User: The target is a bacterial DUF2187 domain-containing protein: MLYVGDLVKIIKIGNPNFGELGRVKELRSAVDDKWALVQTKDDEDYYRISELVMEQRHIPVEGVMEGEAL

The starting antibody Fv is: VH: QVQLVQSGAEVKKPGSSVKVSCKASGGSISNYIIGWVRQAPGQGLEWMGVILAATGYIDYPQRFQGRVTITADESTATAYMELRSLRSDDTAVYYCARFQVPSPSSFYFDYWGQGTLVTVSS VL: DIQMTQSPSSLSASVGDRVTITCRASDMSKHGLNWYQHKPGEAPKLLIYSNSKLYTGVPSRFSGSGSGTDFTLTINNLQPEDFATYYCQQLLGDTISFGGGTKVEIK

Predicted starting complex, target first:
């Protein structure tokens, strides 16, 4: 499962950004598939979740504190 | 130290199907992109497709669209390639290999299975 | 129809020779070119990646060069174990493409 802020690698063969790293900026669900907006160095574009490999999990500081204090 | 072990040789008739297996010795293929490449007698190497089991990513070259199905079973650490509607020119050694993409300018097949001979004859 | 053309298709050489194999792509790619060695009865073996980088464990008598559409594999001081077929490989467009191969035979 991907989250906003995660560092991902684009593995879609033939894509201009193949092999590039980017940050997940937005997640979208459609009827048939899930999409992520990914910001690379030079641009941003939408990718199917299956076309992305997570490289580093982003852990929000607020998310860690909210659930665990109670 | 990855080893990919493929199923044994097969003899098939035209019009039938073949399914070749490729098992990873490390007990997991979840983070591997597994590609399939074949070599017909007297011919070069020909890419047939890739799968990344963890995400469900699959890609086939256009010439194999509709005839090939590549799948993976994470629980058995095994990838499969099925080729349908076999013809005599599908006689080849079929290889699985790990496809690595460390950067946009660096990608390769680093670990290969031993190959599976599929002979299609009437 | 993006193609990789290797030259020559075969060559004969002696132990100790220097051999040069070329690979030409029909179009430019921003992705690196790789070289593989393939011996009968064995799986292919990666030699060179990203045009010129030596894969781990590969003898330094192998070297790669080139950019754009023209690439070269050079084997210095050819050894008995180097008699094999050599393939270039690159991502061209949306296709993983291999060259036609160059068979290096003992003279």
């Amino acid at each position: 499962m991907l989250y906003v802020g995660d560092l991902v690698k684009i593995i879609k063969i033939g894509n201009p950004n193949f092999g590039e790293l980017g940050r997940v900026k937005e997640l979208r669900s459609a009827v048939d598939d899930k999409w992520a907006l990914v910001q690379t160095k030079d641009d941003e574009d939408y990718y199917r979740i299956s076309e992305l490999v997570m490289e580093q999990r982003h852990i929000p500081v607020e998310g860690v504190m909210e659930g665990e204090a109670l | 130290q990855v080893q990919l072990v493929q199923s044994g040789a097969e003899v098939k008739k035209p019009g039938s199907s073949v399914k070749v297996s490729c098992k990873a010795s490390g007990g997991s293929i979840s983070n591997y992109i597994i590609g399939w490449v074949r070599q017909a007698p007297g011919q070069g190497l020909e890419w047939m497709g890739v799968i990344l089991a963890a995400t469900g990513y699959i890609d086939y070259p256009q010439r194999f669209q509709g005839r090939v199905t590549i799948t993976a079973d994470e629980s058995t650490a095994t990838a499969y390639m099925e080729l349908r509607s076999l013809r005599s020119d599908d006689t080849a050694v079929y290889y699985c290999a790990r496809f690595q993409v460390p950067s946009p300018s660096s990608f390769y097949f680093d670990y290969w299975g031993q190959g599976t001979l599929v002979t299609v004859s009437s | 129809d993006i193609q990789m053309t290797q030259s020559p298709s075969s060559l004969s050489a002696s132990v100790g020779d220097r051999v040069t194999i070329t690979c030409r792509a029909s179009d430019m790619s921003k992705h690196g070119l790789n070289w593989y060695q393939h011996k009968p009865g064995e799986a292919p073996k990666l030699l060179i990646y990203s045009n010129s980088k030596l894969y781990t464990g590969v003898p330094s008598r192998f070297s790669g060069s080139g950019s754009g559409t023209d690439f070269t594999l050079t084997i210095n001081n050819l050894q008995p174990e180097d008699f094999a077929t050599y393939y270039c490989q690159q991502l061209l467009g949306d296709t993983i493409s291999f060259g036609g191969g160059t068979k290096v035979e003992i003279k």

Model: Every structure and outcome here is a computed prediction, with no binding measurements behind it.

User: Numbering each chain sequentially, should heavy Y57W+P102A be considered a gain-of-binding variant?

Model: No, it is predicted to lose binding. Heavy Y57, in CDR-H2, lies against target I11, K12, S50 and E51 and hydrogen-bonds to the I13 backbone, while heavy P102, in CDR-H3, only grazes target K9. The mutant cannot be placed reliably on the target. Tryptophan may fit the tyrosine's site poorly, but either edit could be responsible.

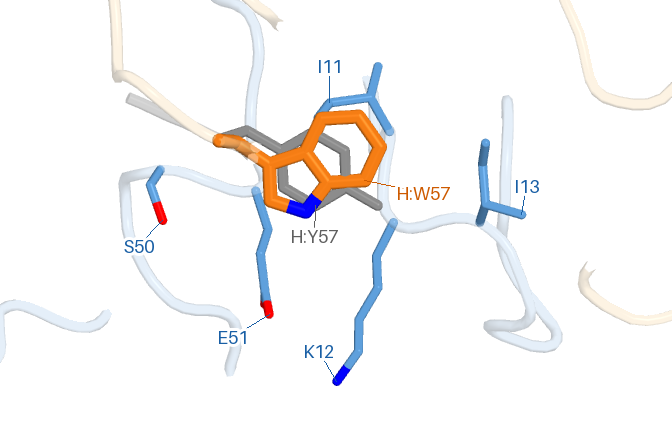
Heavy Y57W beside target I11, K12, I13, S50 and E51, with the old side chain gray, the new one orange and target residues blue. These views use one predicted model apiece and draw its polar contacts as dashes; the discussion ignores those that don't recur across predictions.

User: Is the effect of light D94P on affinity enhancing, neutral or detrimental?

Model: Neutral, in the prediction. Aspartate and proline at this CDR-L3 position both just brush target I13 and G14, so the charge seems dispensable. Light I96 gains contact with target I13, without evident benefit. The starting design remains the reference.

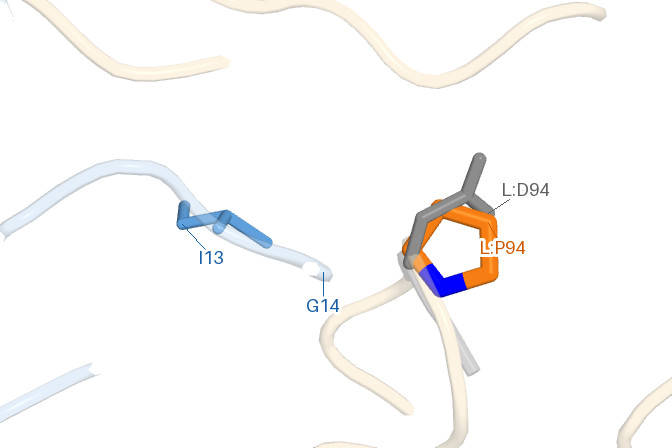
Light D94P near target I13 and G14.

User: Does binding survive light L91Y intact?

Model: No, it is expected to weaken. Light L91, in CDR-L3, rests against the hydrophobic target residues I13 and F18. With tyrosine, no dependable binding arrangement emerges, perhaps because a longer, polar-tipped ring crowds that patch.

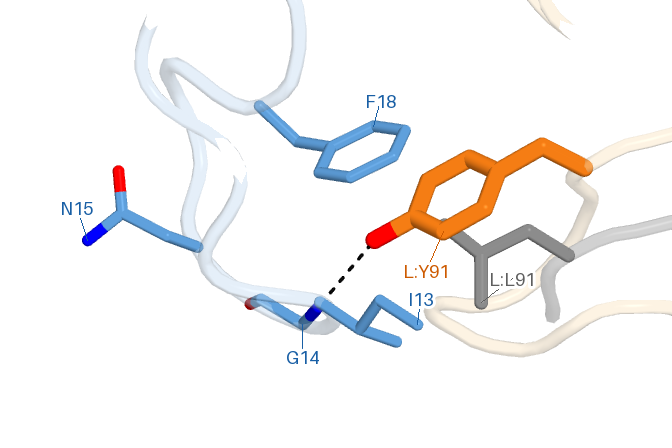
Light L91Y with target I13, G14, N15 and F18.

User: With heavy Y57N+P102G, is binding tightened or loosened?

Model: Greatly loosened, by the look of the prediction, and the mutant's position on the target is uncertain. Asparagine lacks the ring that spans target I11, K12, S50 and E51, and glycine may make CDR-H3 floppier. Their effects cannot be separated.

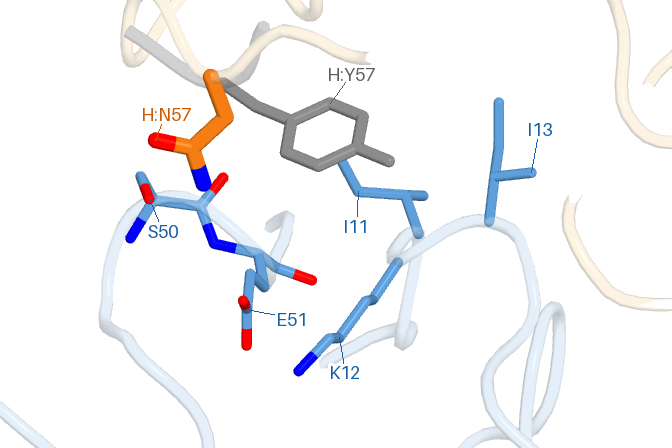
Heavy Y57N, overlaid on the reference's pose, with target I11, K12, I13, S50 and E51.

User: What does heavy P104A do to affinity for the target?

Model: It raises predicted affinity. Alanine keeps this CDR-H3 position against target G19 and E20 and adds a backbone-to-backbone hydrogen bond with G19. Proline has no backbone NH to donate, so replacing it plausibly allows that pairing. The heavy P102 backbone also gains a hydrogen bond to target K9. This mutant becomes the reference.

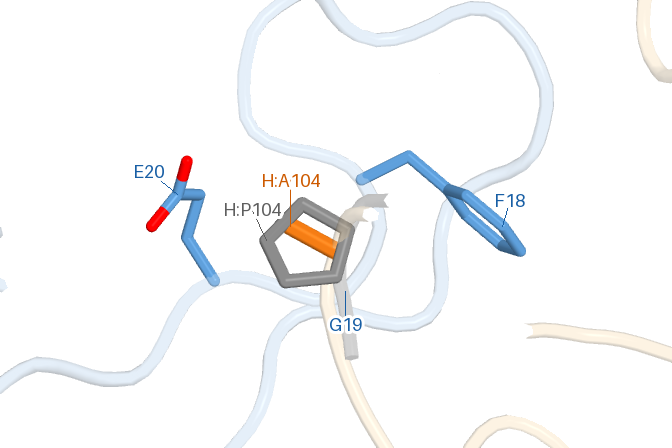
Heavy P104A alongside target F18, G19 and E20.

User: What consequence does heavy F107N have for binding?

Model: Modelled binding becomes much stronger. Both side chains at this CDR-H3 position sit against target F18, and the hydrogen bond from heavy P102 to target K9 disappears, so the contacts do not explain the gain. A smaller residue may let the loop settle more comfortably. The edit joins heavy P104A in the reference.

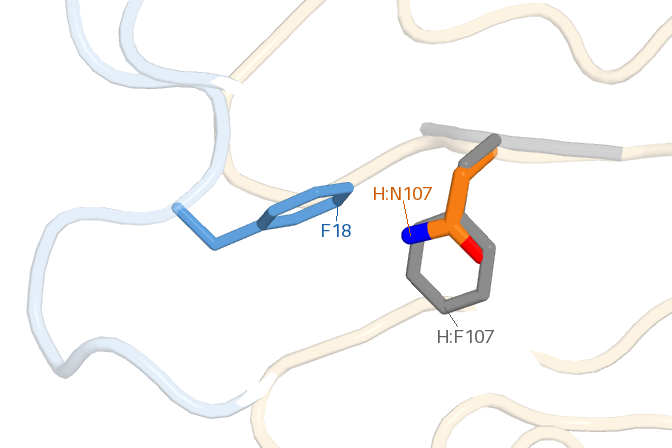
Heavy F107N next to target F18.

User: Should heavy I33L+L52Y count as a gain-of-binding variant?

Model: Yes, it is predicted to gain binding. In CDR-H1, heavy L33 touches target I11 more faintly than isoleucine does. In CDR-H2, heavy Y52 keeps leucine's contact with I11 and extends to target V53, while heavy Y57 now also leans on target I13. Broader hydrophobic coverage may be the reason, though neither edit can take the credit alone. Both enter the reference.

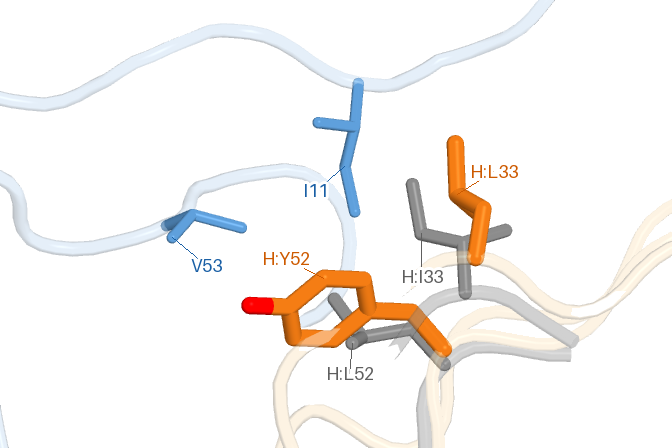
Heavy L52Y and I33L with target I11 and V53.

User: How would you classify heavy Y52G: enhancing, neutral or detrimental?

Model: Detrimental to computed affinity. Glycine gives up the ring's contacts with target I11 and V53 and makes no lasting ones of its own, and heavy Y57 loses touch with target S50. This suggests that a substantial side chain at heavy 52 covers the hydrophobic surface and supports its neighbour.

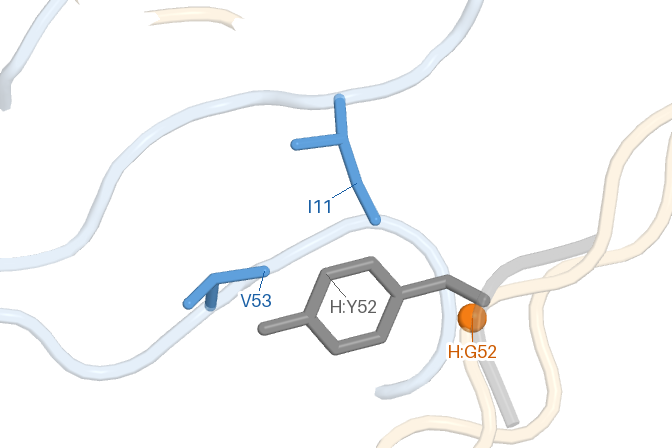
Heavy Y52G near target I11 and V53.

User: Does binding come through heavy F99L + light D94I intact?

Model: No, it weakens in the prediction. In the reference, heavy F99 in CDR-H3 skims target I13 and F18, whereas leucine reaches only I13. Light I94 sits more firmly on target G14 but leaves I13. Heavy L33 and framework heavy W47 gain contact with target I11 and I13, respectively. Reduced cover of F18 might matter, but the cause is unresolved, and neither edit is kept.

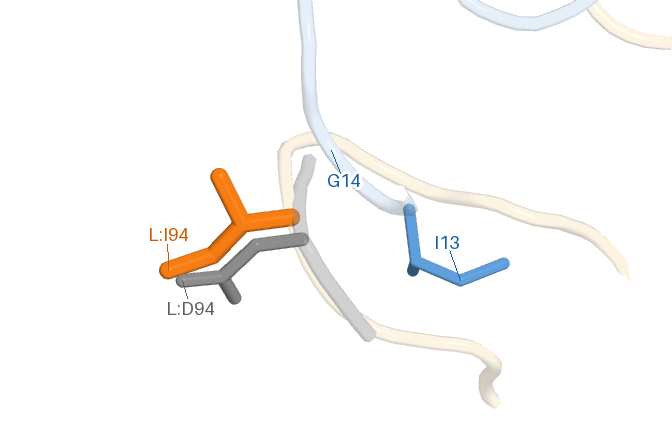
Light D94I beside target I13 and G14.

User: Does heavy L33Y tighten or loosen binding?

Model: It loosens modelled binding considerably. Where leucine only grazes target I11, tyrosine presses against I11 and I13 and hydrogen-bonds to the I11 backbone. Heavy T55 also gains contact with I11, and light L91 with I13. However, heavy Y57 loses its packing against target I13 and S50, and heavy N107 leaves target F18. The bulky ring apparently makes its contacts at the expense of more valuable ones.

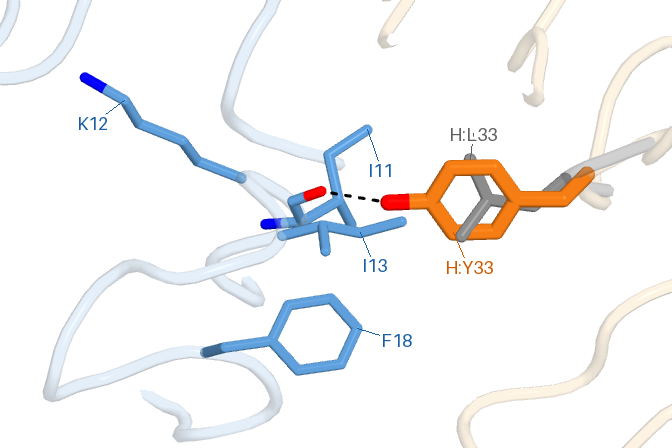
Heavy L33Y among target I11, K12, I13 and F18.

User: What does heavy Y57K do to affinity?

Model: It lowers predicted affinity sharply. Lysine stays against target S50 and E51 but abandons I11, K12 and I13, including the backbone hydrogen bond. Heavy D59 picks up both packing and a backbone hydrogen bond with I13, which does not compensate. A flexible, charged chain seems a poor substitute for a flat ring, even beside the acidic E51.

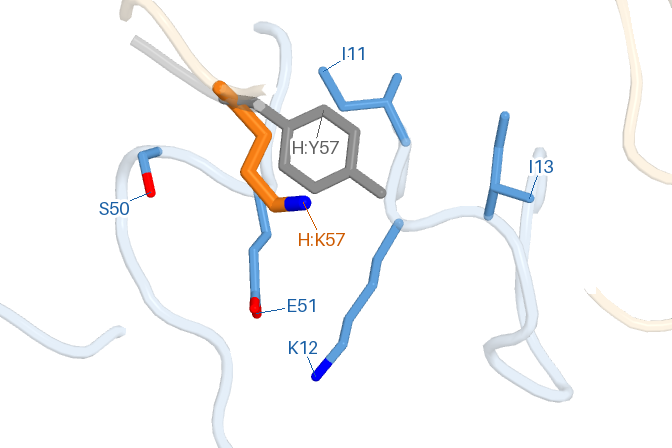
Heavy Y57K with target I11, K12, I13, S50 and E51.

User: What follows for binding from heavy S103N + light G93D?

Model: Predicted binding is essentially unchanged. Before and after, heavy 103 in CDR-H3 only brushes target G19, and light 93 in CDR-L3 does the same at target G14. Both positions appear peripheral. The backbone hydrogen bond from heavy P102 to target K9 returns without clear benefit, and the reference stands.

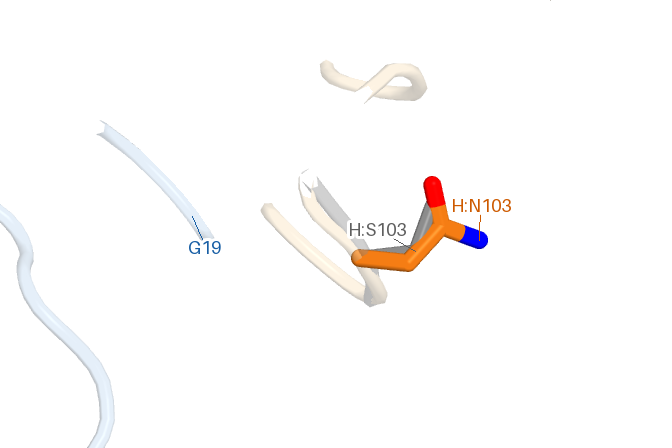
Heavy S103N near target G19.

User: Should heavy Y57F be considered a gain-of-binding variant?

Model: No, it is predicted to lose a great deal of binding. Phenylalanine still lies against target I11, K12 and E51, but the hydrogen bond to the I13 backbone goes, along with packing against I13 and S50. Heavy W47 gains contact with I13 without making up the loss. Only the hydroxyl is removed, so that group probably anchors the ring to the target loop.

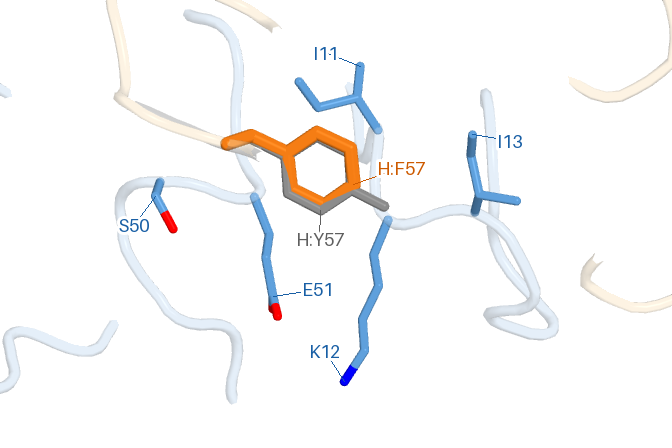
Heavy Y57F beside target I11, K12, I13, S50 and E51.

User: Is heavy Y57F+F99T enhancing, neutral or detrimental?

Model: Strongly detrimental to expected affinity, with no trustworthy placement on the target. The mutant lacks both the heavy Y57 hydroxyl and the heavy F99 ring that skims target I13 and F18. Y57F alone is already very costly, so the share due to F99T is unclear.

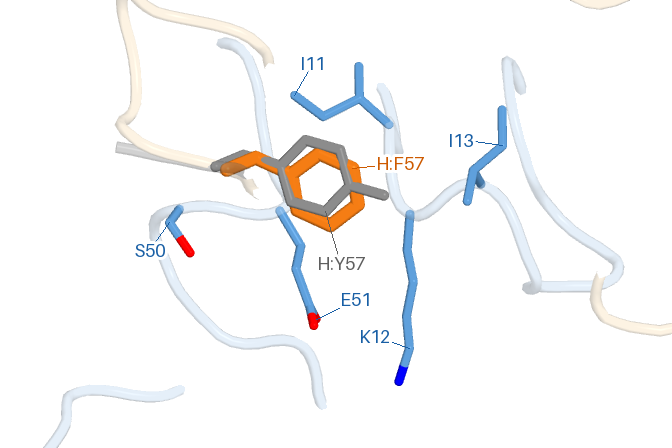
Heavy Y57F from the double mutant, with target I11, K12, I13, S50 and E51.

User: Does binding survive heavy T55L?

Model: Yes, it is predicted to stay about the same. Heavy T55, in CDR-H2, touches target S50 and hydrogen-bonds to its backbone. Leucine gives up that bond, keeps the contact and reaches target V53, while heavy Y57 slips off S50. The added hydrophobic contact may offset the losses. The reference keeps threonine.

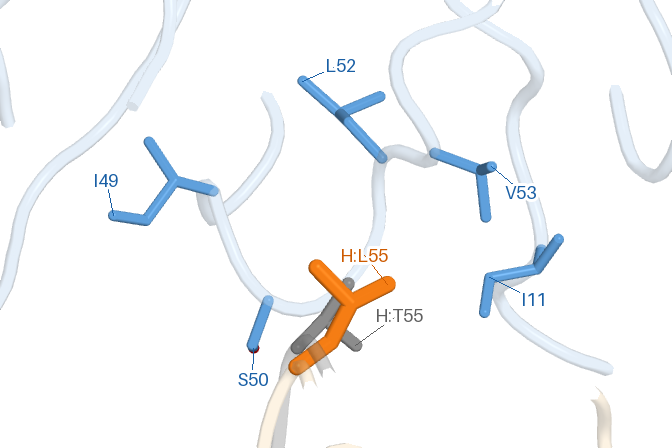
Heavy T55L with target I11, I49, S50, L52 and V53.

User: Which design is best overall?

Model: The reference carrying heavy I33L+L52Y+P104A+F107N, with the light chain unchanged. It has a confidently modelled interface and is predicted to bind far better than the start.

Its sequence is: VH: QVQLVQSGAEVKKPGSSVKVSCKASGGSISNYLIGWVRQAPGQGLEWMGVIYAATGYIDYPQRFQGRVTITADESTATAYMELRSLRSDDTAVYYCARFQVPSASSNYFDYWGQGTLVTVSS VL: DIQMTQSPSSLSASVGDRVTITCRASDMSKHGLNWYQHKPGEAPKLLIYSNSKLYTGVPSRFSGSGSGTDFTLTINNLQPEDFATYYCQQLLGDTISFGGGTKVEIK

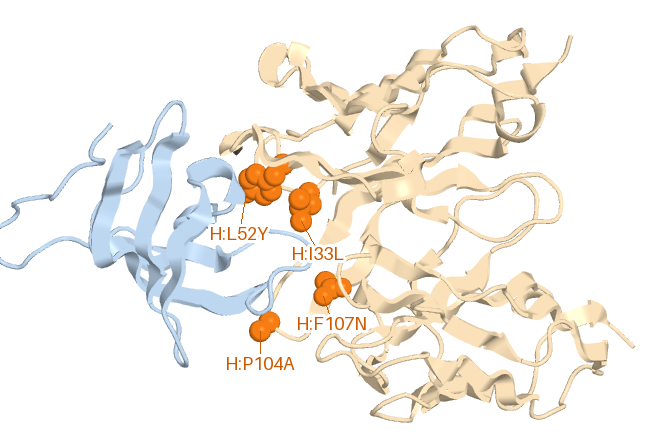
The final complex, with the target pale blue, the binder pale orange and side chains that differ from the start as orange spheres.

User: What does this target want from a binder?

Model: The predictions favor tyrosine at heavy 57, its ring bridging the target's I11 to I13 loop and helical S50 and E51, and its hydroxyl apparently holding the I13 backbone. Beside it, they favor a large side chain such as tyrosine at heavy 52, covering target I11 and V53, and a modest aliphatic one at heavy 33.

In CDR-H3, they favor alanine over proline at heavy 104, pairing with the target G19 backbone, and asparagine over phenylalanine at heavy 107. Target F18 is surrounded by heavy N107 and V101 and light H31 and L91. The heavy V101 backbone also hydrogen-bonds to target K9, and light K30 to the target P16 backbone, though neither position is varied here.

Heavy 55 tolerates threonine or leucine, and heavy 103 and light 93 and 94 accept some change. The predictions argue against replacing heavy Y57, stripping heavy 52 down to glycine, or placing tyrosine at heavy 33 or light 91.